# Side-chain replacements in a nanobody against S-adenosylmethionine decarboxylase

The target is a bacterial S-adenosylmethionine decarboxylase proenzyme, the precursor of an enzyme of polyamine synthesis. The site comprises a helix bearing acidic residues, a neighbouring strand and adjoining loops.

Target sequence: MQALGRHLLVDLYGCNRERLDDPDYITAELQAAAQAAGTRVLGAAFHRFSPGGVTGVLIVQESHLAVHTWPERGYAALDLFTCGHQTDPWAAYQRLRCAFGATQDNVVEVSRGLGAGE

Starting nanobody: QVQLQESGGGLVQPGGSLRLSCAASGFTVSSYLMNWVRQAPEKGLEWVSAIRKHEGRTYYKDSVKGRFTVSRDNAKNTLYLQMNSLKPEDAAQYYCAKPGIDLINTYAYRGQGTQVTVSS

Structure prediction before any mutation:
């Protein structure tokens, strides 16, 4: 039974707080992480909350990468979902862990679309 | 009013070079993450390169890294893309993009684009 996609649910702790509050930096690094995962960036949308924090999504050719940050806690949540057999969401995770300067993390991989046919 | 005008495209042989320009008005280029995106026939929009606000750190998609250089001239409020060692797969309509104020679509503002054609 073949999955339709691979989905990493990522917690990043002890991150650089200034970077977590910078939508420009977050957008640029998500774009680079998509390249590391072997996929193409088609679009992006981000929002910065007051007094801090960023949520956003990067649309990629076969799925999406999403982020939500809590700069005041040094914490970021990532959703890294890729659907191509040649894509590697773990490469995106490795890039983003370094980009945000995480000191601890938790990662779970979920196979999506098992049993949906074909 | 925000306007972007791309120029500098043309026909070039494989291995050749082009320099694209993006003249901006209605906003300050150095205050935003500016992106180059492209669209080839039969393909959707594809991100190519970015330059960060203020200090100007640059980013590239892997297939153009080492061949393309994004830069800006803040006095002219103009973004550039130097494209060297061009390949047939680089042929596309190229756009510079500014994010919208609400950031709903990071590639929201684009000009008409400029065509890059690579053929022998």
């Amino acid at each position: 039974m073949q999955a339709l996609g691979r989905h990493l649910l990522v917690d990043l702790y002890g991150c650089n707080r200034e970077r977590l509050d910078d939508p420009d930096y977050i957008t640029a690094e998500l774009q680079a992480a998509a390249q590391a995962a072997g996929t193409r960036v088609l679009g992006a949308a981000f929002h910065r909350f007051s007094p801090g924090g960023v949520t956003g999504v990067l649309i990629v050719q076969e799925s999406h990468l999403a982020v939500h940050t809590w700069p005041e806690r040094g914490y970021a949540a990532l959703d890294l979902f890729t659907c191509g057999h040649q894509t590697d969401p773990w490469a995106a995770y490795q890039r983003l862990r370094c980009a945000f300067g995480a000191t601890q993390d938790n990662v779970v991989e979920v196979s999506r679309g098992l049993g949906a046919g074909e | 009013q925000v306007q972007l005008q791309e120029s500098g495209g043309g026909l070039v042989q494989p291995g050749g070079s082009l320099r694209l320009s993006c003249a901006a008005s209605g906003f300050t280029v150095s205050s935003y993450l500016m992106n180059w995106v492209r669209q080839a026939p039969e393909k959707g929009l594809e991100w190519v390169s970015a330059i960060r606000k203020h200090e100007g750190r640059t980013y590239y998609k892997d297939s153009v890294k080492g061949r393309f250089t994004v830069s800006r001239d803040n006095a002219k409020n103009t973004l550039y893309l130097q494209m060297n060692s061009l390949k047939p797969e680089d042929a596309a309509q190229y756009y510079c993009a500014k994010p919208g104020i609400d950031l709903i679509n990071t590639y929201a503002y684009r000009g008409q684009g400029t065509q890059v054609t690579v053929s022998s």

All structures and binding outcomes here are computational estimates, and none has been measured. Numbering is sequential along each chain, not by an antibody scheme. Each mutant is built from and compared with the best design so far, the incumbent.

## Mutant 1: Arg52 to Tyr

Introducing Tyr for Arg52 in the binder's CDR2 greatly increases predicted affinity. Arginine forms salt bridges with target Asp22 and Asp24; tyrosine instead hydrogen-bonds to Asp22 while still resting against Asp24 and Tyr25. Despite the nearby acids, uncharged packing may suit this spot better than ion pairing. This mutant becomes the incumbent.

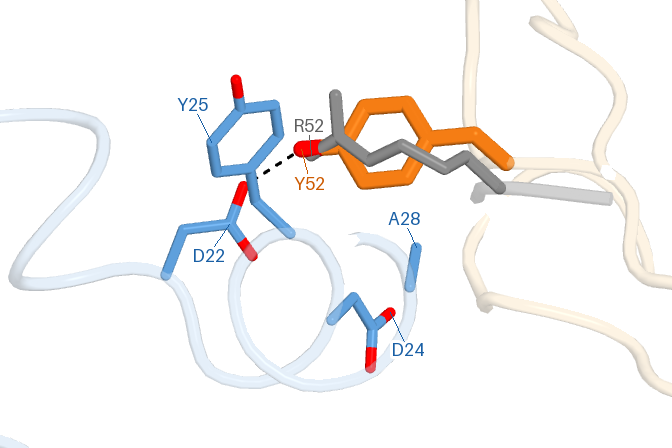
Arg52 (gray) to Tyr (orange), beside target Asp22, Asp24 and Tyr25 (blue). In every panel, a dashed line is a polar contact in that particular model; the text counts only contacts that most of the models share.

## Mutant 2: Leu33 to Phe, Tyr52 to Ala

Changing Leu33 to Phe and Tyr52 to Ala is predicted to make a far looser binder. In the incumbent, Leu33 of CDR1 fits against target Asp24, Thr27 and Ala28. The mutant cannot be placed reliably; crowding by phenylalanine or lost tyrosine packing could be responsible.

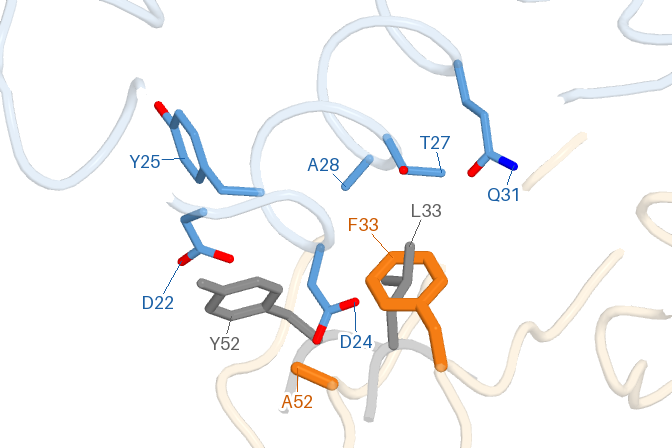
Leu33 to Phe and Tyr52 to Ala, near target Asp24, Tyr25 and Thr27.

## Mutant 3: Tyr59 to Arg, Thr106 to Arg

After Tyr59 to Arg and Thr106 to Arg, predicted affinity is sharply reduced. Tyr59 of CDR2 ordinarily covers the target helix and hydrogen-bonds to its Glu29, while Thr106 of CDR3 pairs backbones with target Ala44. No dependable arrangement emerges, and neither arginine can be blamed separately.

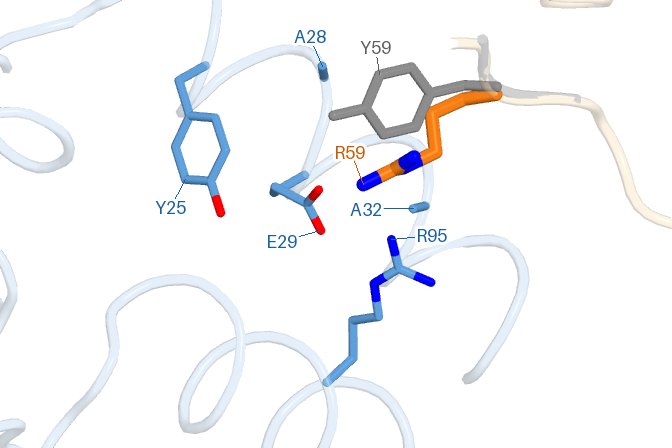
Tyr59 to Arg, overlaid on the incumbent's pose, near target Ala28, Glu29 and Ala32.

## Mutant 4: Pro99 to Thr

With Pro99 to Thr in CDR3, modelled binding suffers. Both residues only graze target Asp24. Nearby, binder Ile101 gains contact with target Pro23, and binder Asp102 with target Phe46 and His47, so the contacts do not explain the decline.

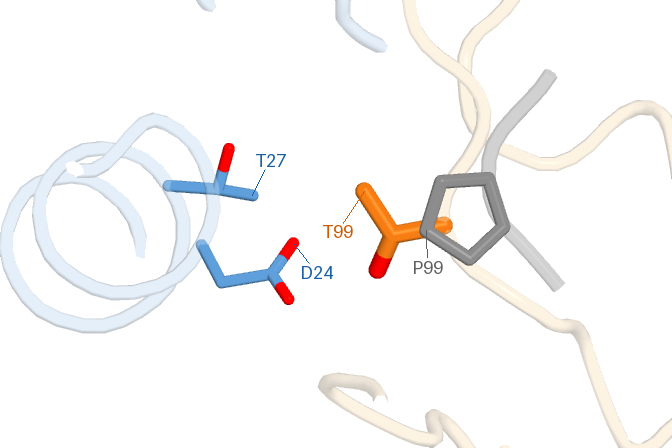
Pro99 to Thr, beside target Asp24 and Thr27.

## Mutant 5: Pro99 to Thr, Ile101 to Tyr

The predicted affinity conferred by Pro99 to Thr with Ile101 to Tyr exceeds the incumbent's. Ile101 has no lasting contact, whereas tyrosine lies against target Pro23, Asp24 and Phe46. Both new residues hydrogen-bond to Asp24. Since Thr99 alone is unfavourable, tyrosine makes the difference, probably by combining a broad ring with a hydroxyl. Both replacements are carried forward.

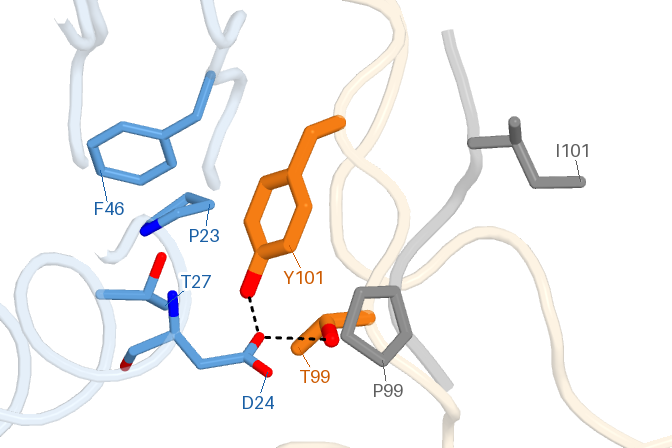
Ile101 to Tyr and Pro99 to Thr, with the old binder overlaid on the new pose, near target Pro23, Asp24 and Phe46.

## Mutant 6: Tyr101 to His

Tyr101 to His amounts to a predicted setback. Histidine still meets target Pro23 and adds a backbone hydrogen bond to target Arg48, but loses Asp24 and Phe46. The shorter side chain apparently cannot span this patch.

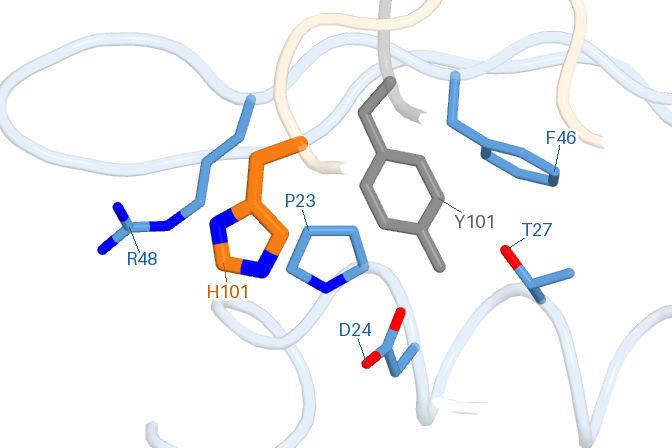
Tyr101 to His, among target Pro23, Asp24, Phe46 and Arg48.

## Mutant 7: Leu103 to Asp

Introducing Asp for Leu103 in CDR3 greatly decreases computed affinity. Leucine only brushes target Ala45 and Phe46, yet the mutant has no trustworthy placement. Such light contact hardly explains the loss; a charge may be costly beside these nonpolar residues, or may disturb the loop.

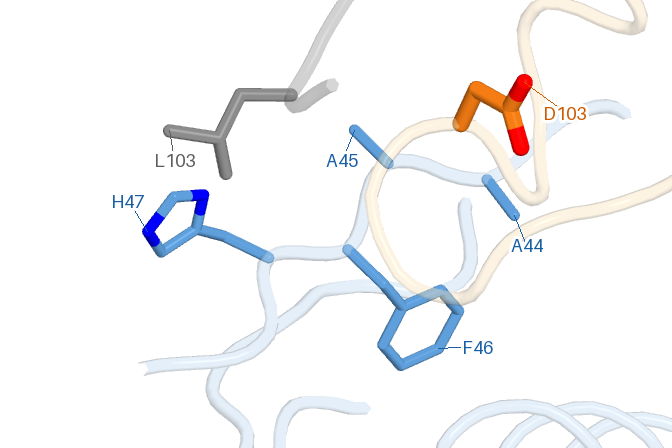
Leu103 to Asp, overlaid on the incumbent's pose, beside target Ala45 and Phe46.

## Mutant 8: Thr99 to Tyr, Ile104 to Tyr

Changing both Thr99 and Ile104 to Tyr is expected to make a much looser binder. Position 99 trades its hydrogen bond to target Asp24 for contacts with target Thr27 and Gln31, and binder Asn35 loses its bond to Gln31. Position 104 slips away from the target strand. Added bulk may rearrange the interface, though neither ring is tested alone.

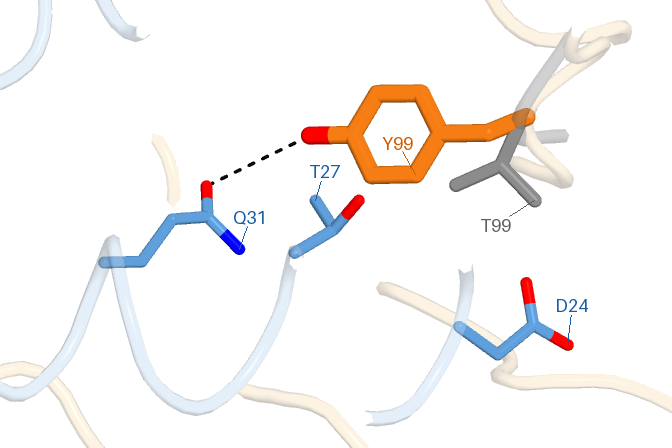
Thr99 to Tyr, near target Asp24, Thr27 and Gln31.

## Mutant 9: Tyr52 to Leu, Tyr101 to Lys

After Tyr52 to Leu and Tyr101 to Lys, computed affinity is reduced. Leucine preserves packing against target Asp24 and Tyr25 but lacks the hydrogen bond to Asp22. The flexible lysine, although opposite in charge to Asp24, keeps none of tyrosine's contacts.

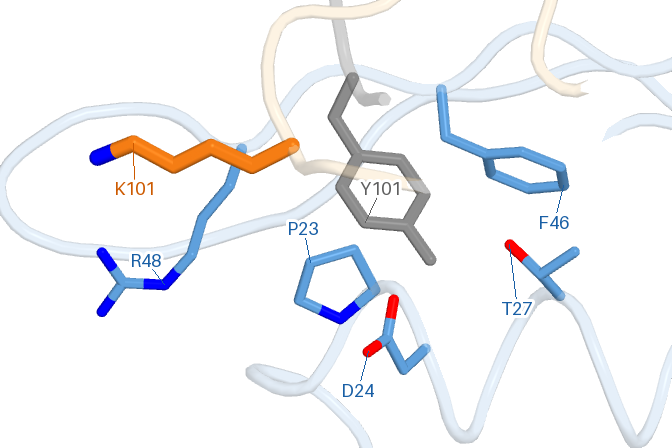
Tyr101 to Lys, near target Pro23, Asp24 and Phe46.

## Mutant 10: His54 to Lys, Ile104 to Tyr

With His54 to Lys and Ile104 to Tyr, predicted binding improves. Position 54 in CDR2 makes no persistent contact before or after, and position 104 only skims target Ala44 and Ala45. The contacts offer no explanation, although lysine might attract the acidic site from a distance. Both replacements join the incumbent.

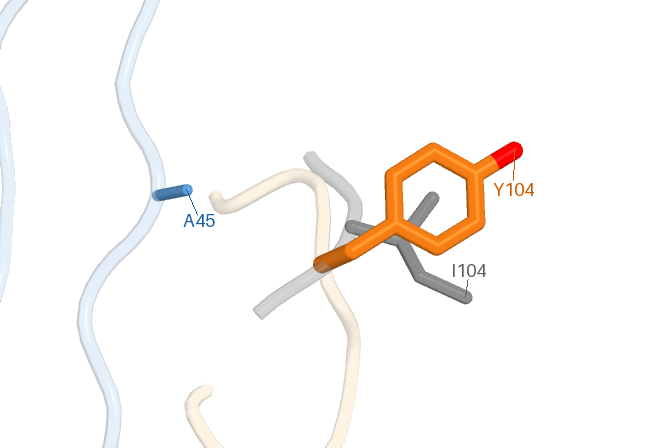
Ile104 to Tyr, beside target Ala45.

## Mutant 11: Ser31 to Asn, Tyr52 to Trp

The modelled affinity conferred by Ser31 to Asn with Tyr52 to Trp trails far behind the incumbent's. Ser31 of CDR1 scarcely reaches target Asp24, whereas Tyr52 sits against it. Tryptophan may be too large, but the mutant's placement is uncertain and asparagine could contribute.

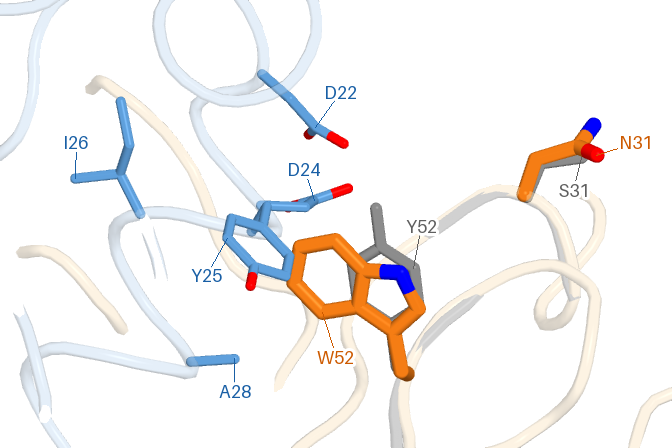
Tyr52 to Trp and Ser31 to Asn, overlaid on the incumbent's pose, near target Asp22, Asp24 and Tyr25.

## Mutant 12: Lys53 to Ile

Lys53 to Ile in CDR2 is a large predicted setback. Lysine forms salt bridges with target Asp22 and Asp24, while isoleucine engages neither. A new bridge from binder Glu55 to target Arg19 does not compensate, suggesting that positive charge matters at position 53.

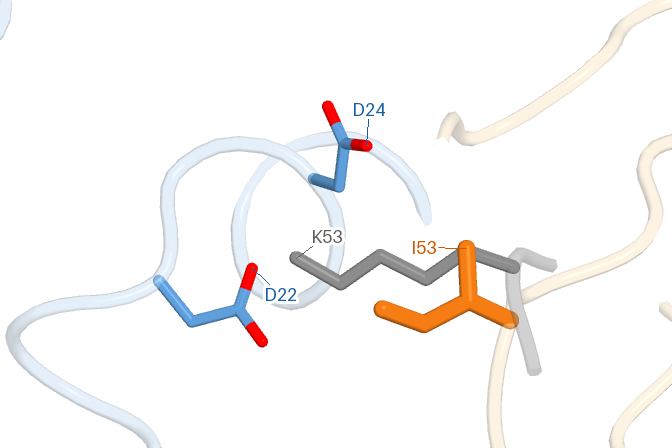
Lys53 to Ile, beside target Asp22 and Asp24.

## Mutant 13: Tyr52 to Leu

Introducing Leu for Tyr52 leaves predicted affinity about unchanged, and the incumbent stays. Packing against target Asp24 and Tyr25 survives, so the lost hydrogen bond to Asp22 seems dispensable. This points to Lys101 as the liability in mutant 9, although the backgrounds differ.

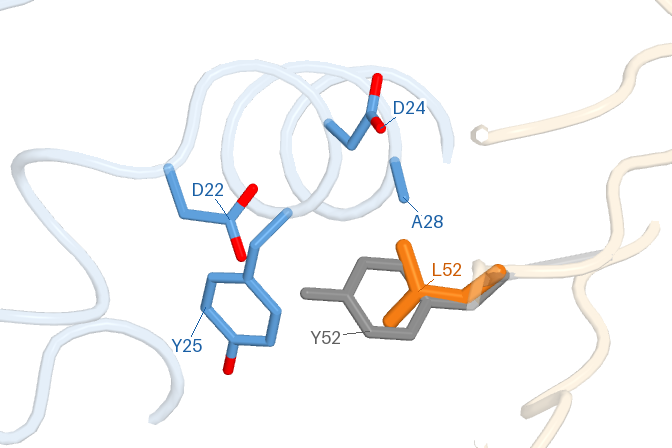
Tyr52 to Leu, beside target Asp22, Asp24 and Tyr25.

## Mutant 14: Leu33 to Glu, Asn105 to Val

Changing Leu33 to Glu and Asn105 to Val is predicted to loosen binding greatly. No reliable complex emerges. Glutamate would put negative charge where leucine meets target Asp24, a plausible penalty. Asn105 of CDR3 only grazes target Ala44, but its replacement may also matter.

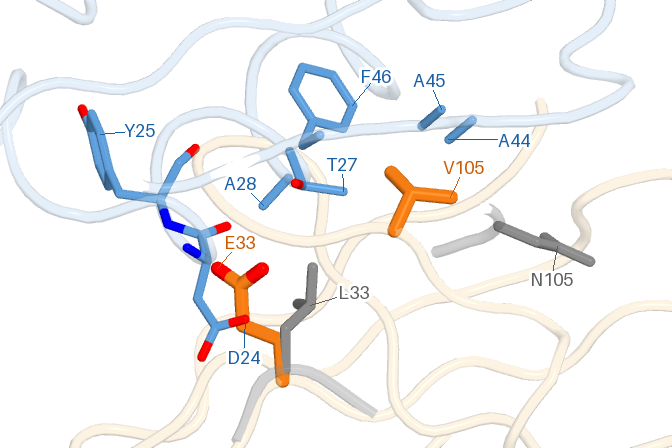
Leu33 to Glu and Asn105 to Val, overlaid on the incumbent's pose, near target Asp24 and Ala44.

## Mutant 15: Tyr52 to Asp

After Tyr52 to Asp, expected affinity is reduced. Aspartate touches only target Asp24, and the binder shifts: its Arg57 reaches target Asp22 and Tyr25, its Leu33 leaves Asp24, and its Glu46 loses a salt bridge to target Arg40. Repulsion between acids may drive the movement.

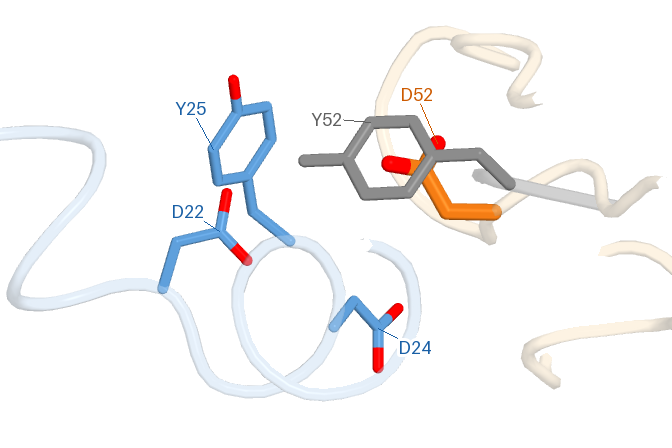
Tyr52 to Asp, beside target Asp22, Asp24 and Tyr25.

## Mutant 16: Ser31 to Gly, Thr106 to Trp

With Ser31 to Gly and Thr106 to Trp, modelled binding suffers badly. Position 31 remains peripheral. Tryptophan reaches target Thr27 and Gln31 but forfeits threonine's hydrogen bonds to the target backbone at Ala44 and Phe46, and binder Asn35, Glu46 and Trp47 lose contacts. The ring may pry the interface apart, though glycine's effect is not isolated.

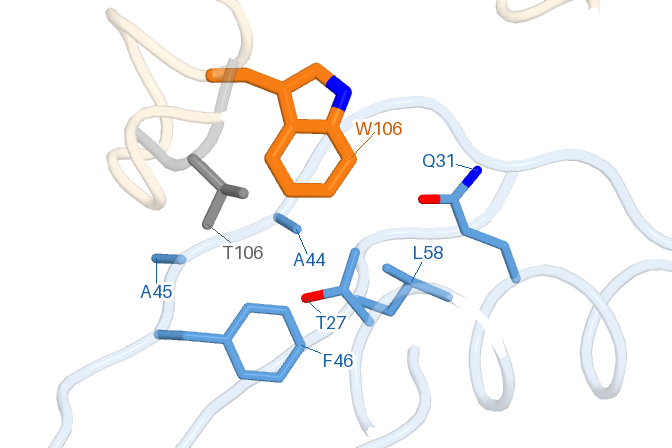
Thr106 to Trp, among target Thr27, Gln31, Ala44 and Phe46.

## What the predictions favor

The best design is mutant 10, predicted to bind far better than the start. It carries Arg52 to Tyr, His54 to Lys, Pro99 to Thr, Ile101 to Tyr and Ile104 to Tyr.

Final sequence: QVQLQESGGGLVQPGGSLRLSCAASGFTVSSYLMNWVRQAPEKGLEWVSAIYKKEGRTYYKDSVKGRFTVSRDNAKNTLYLQMNSLKPEDAAQYYCAKTGYDLYNTYAYRGQGTQVTVSS

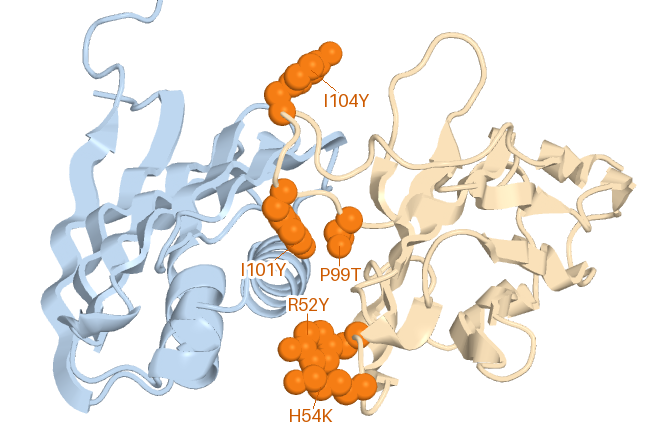
The final complex, with the target pale blue, the binder pale orange and side chains differing from the start as orange spheres.

Around target Asp22 and Asp24, the predictions favor a binder with positive lysine at 53, uncharged tyrosine or leucine at 52, and tyrosine at 101 alongside Thr99. Along the helix, they retain the binder's nonpolar Leu33, aromatic Trp47 and Tyr59, and hydrogen bonds from Asn35 and Tyr107. Small, polar Thr106 holds the target strand, while binder Glu46 and Arg57 pair with target Arg40 and Glu29 respectively. The binder's Lys54 and Tyr104 help as a pair, for unclear reasons.

The predictions disfavor aspartate at binder positions 52 and 103, arginine at 52, histidine at 101 and loss of the charge at 53. Extra bulk at 33, 52, 99 or 106 also looks risky, although that evidence comes only from paired replacements.